The target was a DUF1488 family protein from Paraburkholderia, with the sequence: MQDAFDIADPRDDDRGGYLNFTIHDGTATIPGRISASAMRILMDATNYSPVEVFQANKMRIRSAAYKSRRQNPTLAMVMLGTVDFS

The starting design was a 73-residue minibinder: MSEEDRERIRRELERAIRTFLDKLRALRRLAFESEEPISPEELAEEAAFHVEDFTFNVEDIARKMEEAERRSQ

Here is the predicted structure of the unmutated complex.
């Protein structure tokens, strides 16, 4: 038996500062989003692009997305804010 | 809409409401009870983010209700 939960395909939103991404949960594919404030926390004092920040923090982001998805699996999108990384 | 569909959709809405309130309570703790509280600008930004999240989920539930009504024609 195989637990297939992964995140991929980060997409920067030039206007909002938040980041869109894709969640793969078994056969399900649902959208994810990280708030601008949460992105700033993950970025810390670096000059990295949002996509680079996503890749550098992939384990933290995946854990937060997994927790959120398991708490409410019927939601159509997983939106991660500062509360999900604190 | 069938009784089964109605009960399922009601539970989904209740979960969406609970998720929203839990997020706001957590945000309150970050703003007022943390050793390094978030800024007023971040508080407003995060509150708007969670309202948007909730609105999206309610719109999704409304779509499911419409679909369930069509199936019961």
């Amino acid at each position: 038996m195989q637990d297939a939960f992964d995140i991929a395909d980060p997409r920067d939103d030039d206007r909002g500062g938040y980041l869109n991404f894709t969640i793969h949960d078994g056969t399900a594919t649902i959208p994810g989003r990280i708030s601008a404030s949460a992105m700033r926390i993950l970025m810390d004092a670096t000059n990295y692009s949002p996509v680079e920040v996503f890749q550098a923090n992939k384990m933290r982001i995946r854990s937060a997305a997994y927790k959120s998805r398991r708490q409410n699996p019927t939601l159509a999108m997983v939106m991660l804010g500062t509360v999900d990384f604190s | 809409m069938s009784e089964e569909d109605r009960e399922r959709i009601r539970r989904e809405l209740e979960r969406a409401i609970r998720t929203f309130l839990d997020k706001l309570r957590a945000l309150r703790r970050l703003a007022f009870e943390s050793e390094e509280p978030i800024s007023p600008e971040e508080l407003a930004e995060e509150a708007a983010f969670h309202v948007e999240d909730f609105t999206f989920n309610v719109e999704d539930i409304a779509r499911k209700m419409e679909e369930a009504e069509r199936r019961s024609q």

The site comprised two target segments, Arg33 to Arg40 and Gln71 to Ser86. Binder helix 1 ran past target Asn72, Thr74, Val83 and Asp84, while helix 2 crossed the strands carrying target Arg33 and Met79 and the neighbouring loops. All structures and binding effects described here were computed, and none was measured. Each variant was made by mutating the current lead, initially the starting binder.

F49N was predicted to impair binding severely. Binder Phe49, in helix 2, had rested against target Arg33, Ile34, Ser35, Met79, Leu80 and Gly81, bridging both segments. The variant could not be placed reliably, probably because a small polar amide cannot cover the surface buried by an aromatic ring.

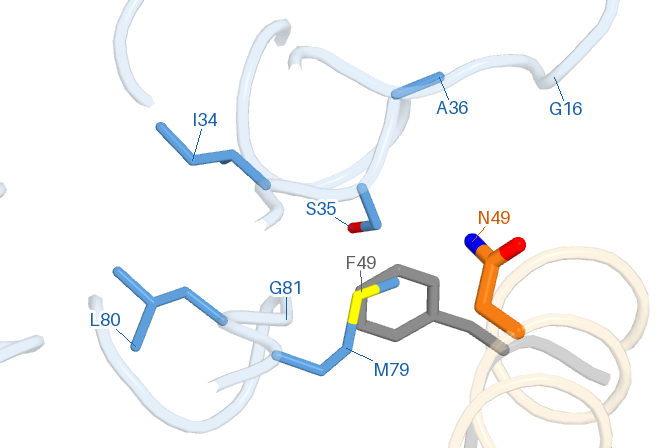
F49N is shown near target Ile34, Ser35, Met79 and Leu80, with the old side chain in gray, the new one in orange and target residues in blue. These views use one predicted model apiece and draw its polar contacts as dashes; only those that persist from model to model count as bonds in the text.

E12Y left predicted affinity essentially unchanged and was not retained. Tyrosine lay against target Thr74 just as the helix 1 glutamate had, suggesting that this contact depended little on charge.

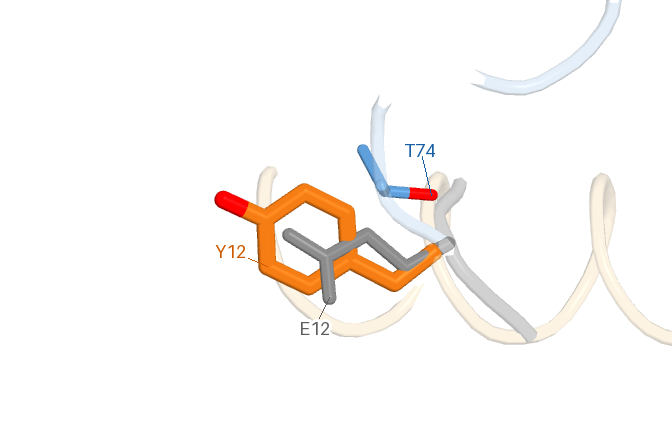
E12Y is shown beside target Thr74.

With K23P/L30T/E42D, predicted affinity decreased sharply. Binder Lys23 had formed a salt bridge with target Asp84, Leu30 had covered target Thr82, Val83 and Ser86, and Glu42 had grazed target Ser37 and Arg40. No dependable complex emerged. Proline removes the charge and may distort helix 1, while threonine offers less hydrophobic surface, but their effects were not separated.

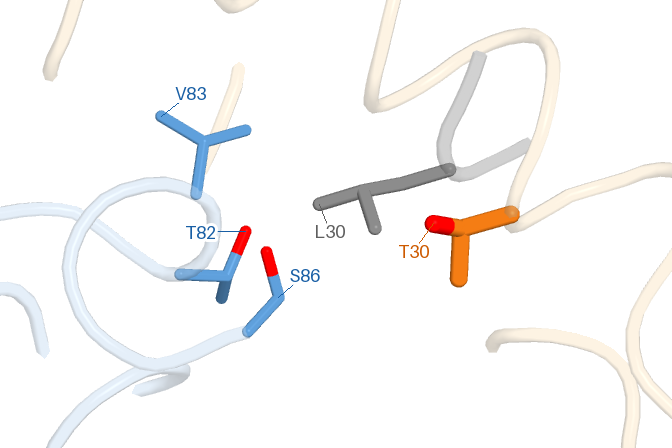
L30T is shown with target Thr82, Val83 and Ser86.

E46R caused a large decrease in predicted affinity. Binder Glu46, in helix 2, had hydrogen-bonded to target Ser35 and to both the side chain and backbone of target Thr82, while fitting against target Ser37 and Gly81. Such hydroxyl and backbone groups suit a carboxylate acceptor. Arginine is a longer, positively charged donor, which may explain why the binding mode became uncertain.

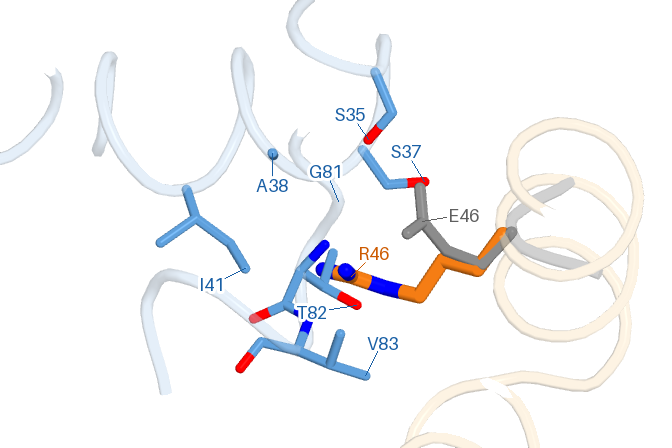
E46R is overlaid on the earlier design's pose, near target Ser35, Ser37 and Thr82.

E12Y/R15L was predicted to improve binding and became the current lead. The partners of these helix 1 positions stayed the same, with Tyr12 against target Thr74 and Leu15 against target Asn72. Since E12Y alone had been neutral, the gain probably came from Leu15, alone or together with the tyrosine. Leucine may make that contact with less loss of flexibility and no charge to desolvate.

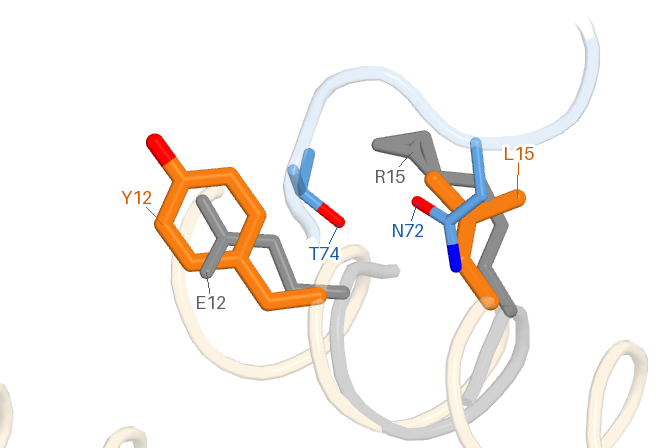
E12Y/R15L is shown with target Asn72 and Thr74.

For L15Q/A26M/E46K/H50M, predicted affinity fell steeply. In the lead, binder Leu15 met target Asn72, while binder Ala26 and, marginally, His50 met target Val83. The variant had no well-defined placement. Charge reversal at binder Glu46 was a plausible cause, as with E46R, although the other mutations may have contributed.

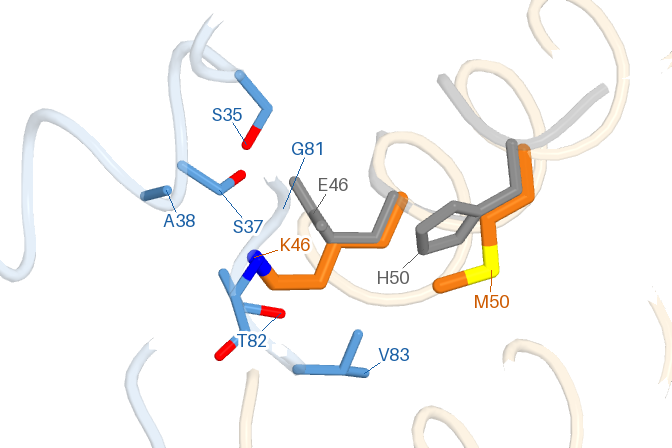
E46K/H50M is superimposed on the earlier design's pose, beside target Ser35, Thr82 and Val83.

E46Y was predicted to weaken binding greatly, leaving the complex unresolved. Tyrosine carries no positive charge, so charge reversal could not be the whole problem at this position. A bulky phenol presumably could not reproduce the glutamate's hydrogen bonds to target Ser35 and Thr82.

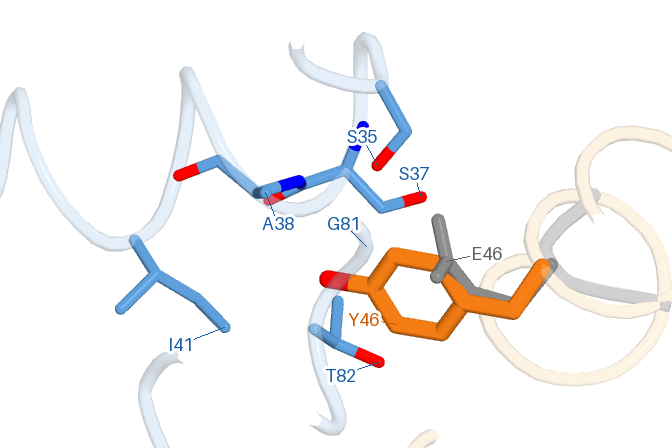
E46Y is laid onto the earlier design's pose, near target Ser35, Ser37 and Thr82.

R18H/L27F/D53E/F56W decreased predicted affinity. Binder Phe27 only brushed target Val83, where leucine had fitted closely, and Trp56 kept target Met77 but lost Ala76. Binder Glu53 still met target Met79, and position 18 remained without a steady partner. Elsewhere, binder Lys23 gained a hydrogen bond to the target Met79 backbone, while Glu46 lost contact with target Gly81. The larger rings may have shifted the fit.

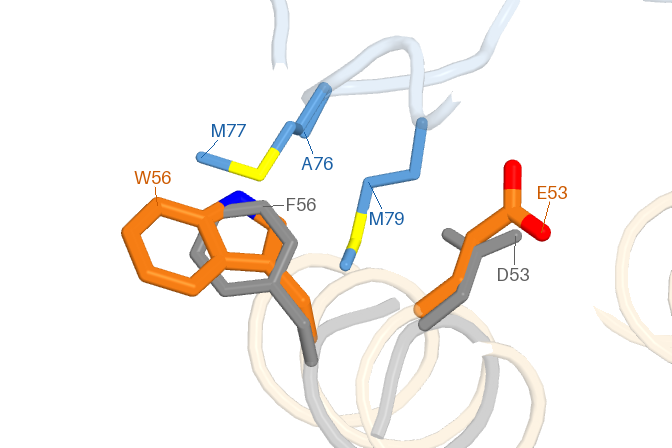
D53E/F56W is shown with target Ala76, Met77 and Met79.

A severe loss of binding was predicted for L27K/L30F/E46L/F56H, which could not be positioned with confidence. Binder Leu46 cannot make side-chain hydrogen bonds to target Ser35 and Thr82, and Lys27 put a charge where leucine had met target Val83. The binder's Leu30 and Phe56 contacts were also at stake, so no single cause could be assigned.

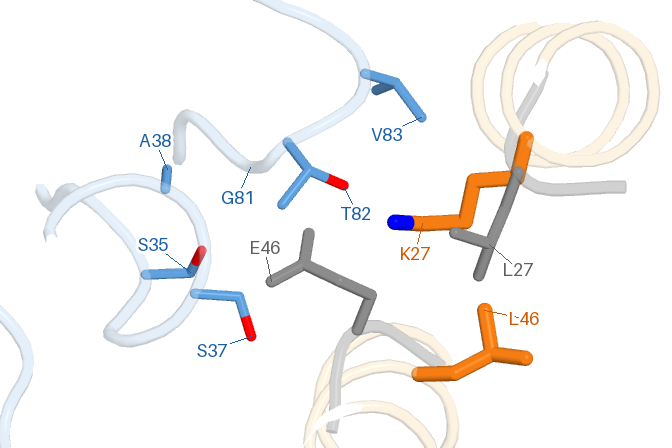
L27K/E46L is overlaid on the earlier design's pose, with target Ser35, Thr82 and Val83.

L27W was predicted to impair binding. Close packing of leucine against target Val83 gave way to glancing contacts with target Thr82 and Val83. As in the variant containing L27F, binder Lys23 gained a hydrogen bond to the target Met79 backbone and Glu46 lost target Gly81. This recurrence suggested that an aromatic ring at position 27 was too bulky to preserve the original fit.

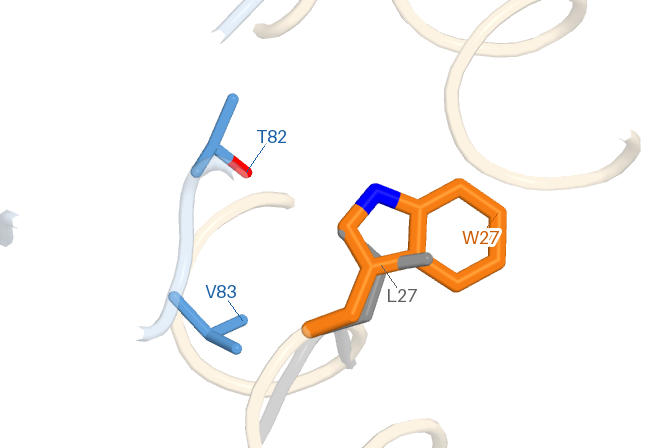
L27W is shown beside target Thr82 and Val83.

E42N/E46R/D53S lowered predicted affinity drastically and gave no reliable bound arrangement. Binder Glu42 had lightly touched target Ser37, and Asp53 had lain against target Met79. Because E46R had been highly damaging alone, loss of the glutamate's hydrogen bonds was a sufficient likely explanation, and little could be learned about the accompanying mutations.

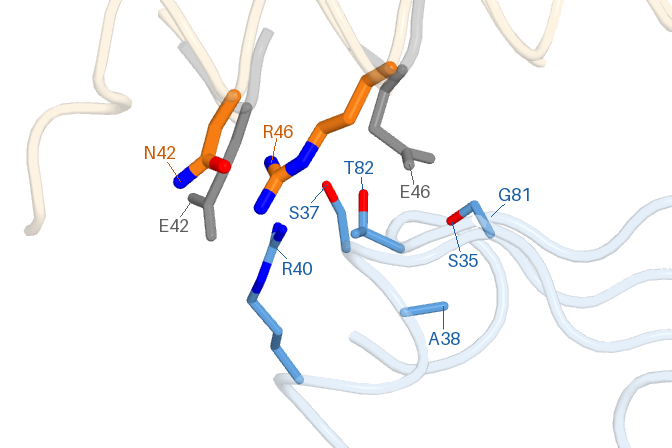
E42N/E46R is shown near target Ser35, Ser37, Arg40 and Thr82.

With E42D/D53S/N57T/E59R, predicted affinity increased, and the variant became the current lead. Binder Asp42 settled against target Ser37 and formed a salt bridge with target Arg40, which the longer glutamate had not made. Binder Ser53 retained target Met79, Thr57 only skimmed target Leu75, and position 59 still had no stable contact. The salt bridge was the most visible explanation, although it was not tested in isolation. Both E42D and D53S had appeared in unsuccessful variants, showing how a combination can obscure acceptable mutations.

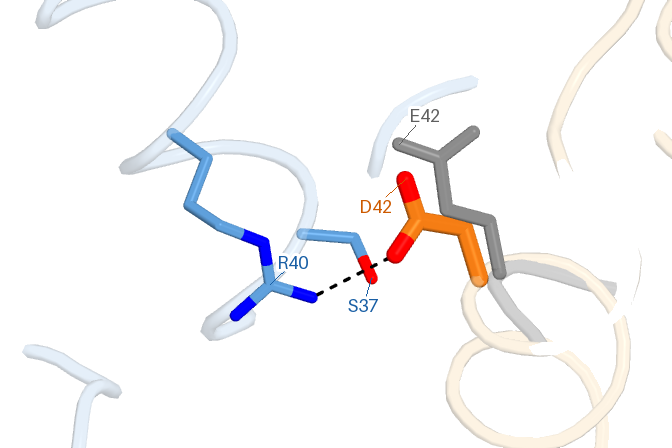
E42D is shown with target Ser37 and Arg40.

S34A made no appreciable difference to predicted binding, and the lead was unchanged. Neither serine nor alanine at this binder loop position engaged the target steadily.

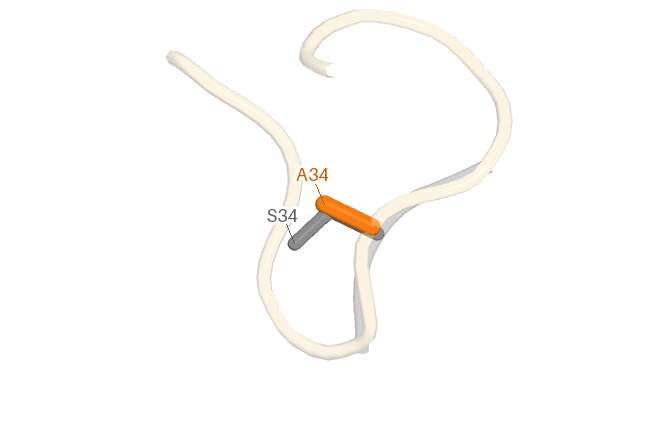
S34A is shown with no target residue close enough to be drawn.

L27H/D42Q/F49Y was predicted to impair binding greatly, and its placement was uncertain. Binder Gln42 lacked the charge to pair with target Arg40, His27 was more polar than the leucine facing target Val83, and Tyr49 added a hydroxyl to a closely surrounded ring. Any of these could have mattered.

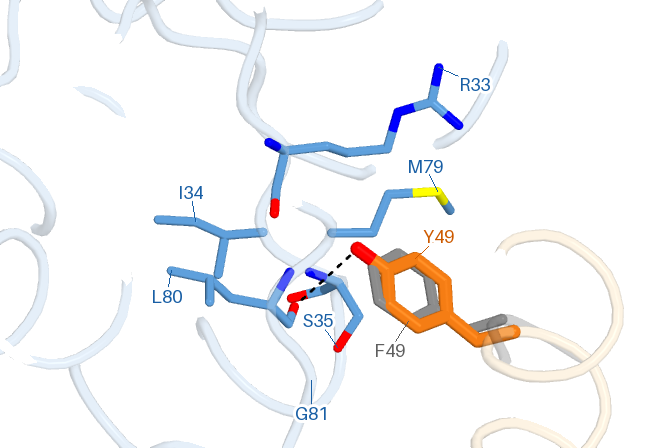
F49Y is shown among target Arg33, Ile34, Ser35, Met79, Leu80 and Gly81.

For L15Y/A26E/L30Q/D42F, predicted affinity dropped substantially, and no convincing complex was obtained. The mutations replaced the leucine against target Asn72, introduced charged or polar groups facing target Val83, and removed the acid paired with target Arg40. Poorer hydrophobic packing and loss of the salt bridge may have acted together.

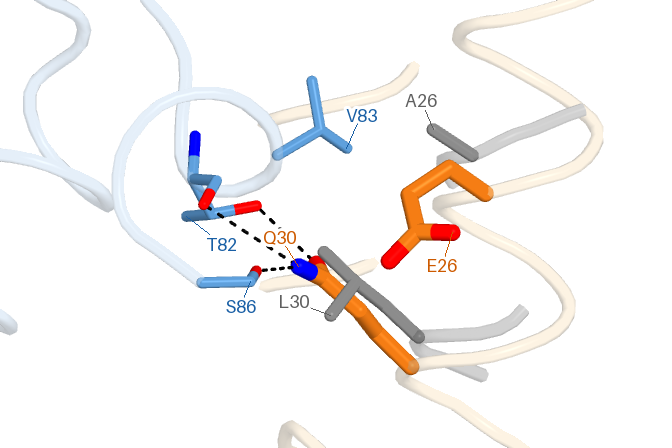
A26E/L30Q is shown with target Thr82, Val83 and Ser86.

A26G increased predicted affinity and was carried forward. Binder Ala26 had rested on target Val83, whereas glycine scarcely reached it, so the contacts did not explain the gain. Removing the methyl group may have eased the seating of helix 1, even though glycine usually destabilizes helices.

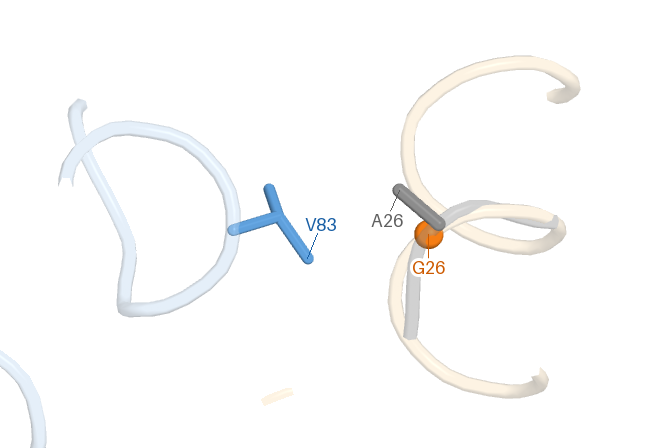
A26G is shown beside target Val83.

S34A/F56I/T57N was predicted to improve binding and became the current lead. The restored binder Asn57 hydrogen-bonded to the backbone of target Ala76, replacing threonine's faint contact with target Leu75. Binder Ile56 kept target Met77 but gave up Ala76, and binder Glu52 lost its packing against target Met79. Binder Ala34 had no steady partner and had been neutral alone, so the gain probably arose in helix 2, where the smaller isoleucine may have let the amide approach the target loop.

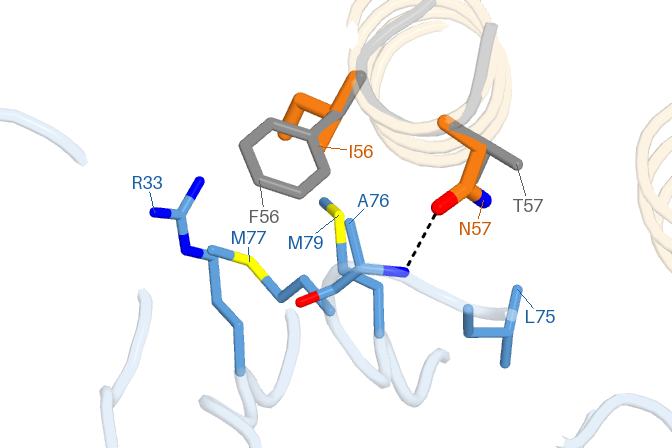
F56I/T57N is shown with target Leu75, Ala76, Met77 and Met79.

Predicted affinity stayed about the same with L21R, which was not adopted. Neither side chain at this helix 1 position made a persistent target contact, consistent with its tolerance of a new charge.

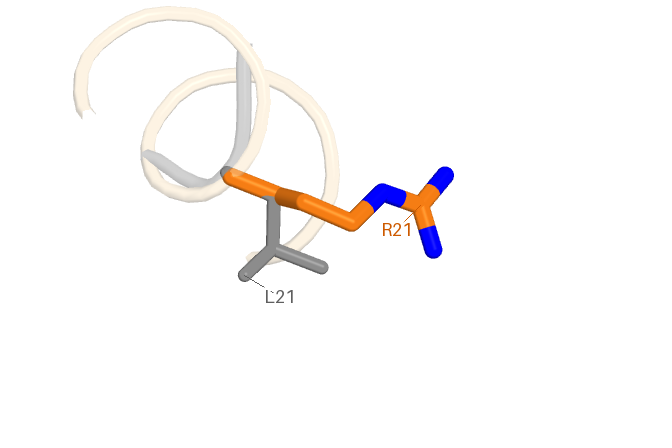
L21R is shown without target residues, none being near enough to draw.

A16R decreased predicted affinity. Binder Ala16, in helix 1, had only grazed target Asn72, whereas arginine hydrogen-bonded to the side chain and backbone of target Thr74 and lay against target Leu75. Binder Asn57 also gained packing against target Leu75 and a hydrogen bond to the target Met77 backbone. However, binder Thr19 lost its hydrogen bond to target Asn72. That loss, or the cost of confining and desolvating arginine, may have outweighed the added contacts.

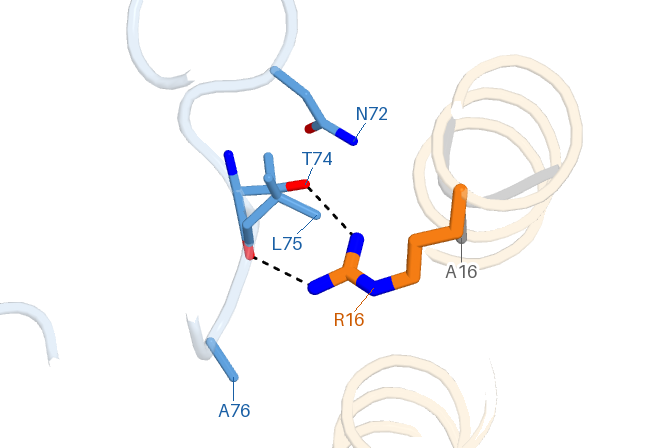
A16R is shown with target Asn72, Thr74, Leu75 and Ala76.

The best design carried E12Y/R15L/A26G/S34A/E42D/D53S/F56I/E59R. Its interface was confidently modelled, and its predicted binding was far better than that of the starting design. Its sequence was: MSEEDRERIRRYLELAIRTFLDKLRGLRRLAFEAEEPISPEDLAEEAAFHVESFTINVRDIARKMEEAERRSQ

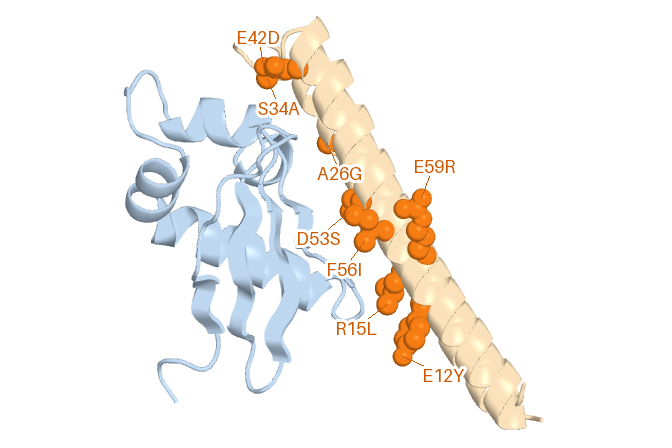
The final complex is shown with the target in pale blue, the binder in pale orange and side chains that differ from the start as orange spheres.

Overall, the predictions favored a binder anchored through helix 2, with Glu46 hydrogen-bonding to target Ser35 and Thr82 and the Phe49 ring spanning both target segments. Acidic residues flanked this core, with binder Asp42 and Glu45 pairing with target Arg40 and binder Glu52 with target Arg33. Further along, the favored combination placed a small Ser53 against target Met79, a hydrophobic Ile56 against target Met77 and the Asn57 amide at the target Ala76 backbone. On helix 1, the predictions favored aliphatic Leu27 and Leu30 with a minimal Gly26 facing target Val83, and Leu15 beside target Asn72. The best design also kept binder Thr19 bonded to target Asn72 and binder Lys23 paired with target Asp84.

The predictions argued most clearly against replacing binder Glu46 or Phe49, and also against an aromatic residue at position 27 or arginine at position 16. Proline within helix 1 and polar groups facing target Val83 appeared unfavorable too, although they were examined only in combination with other mutations.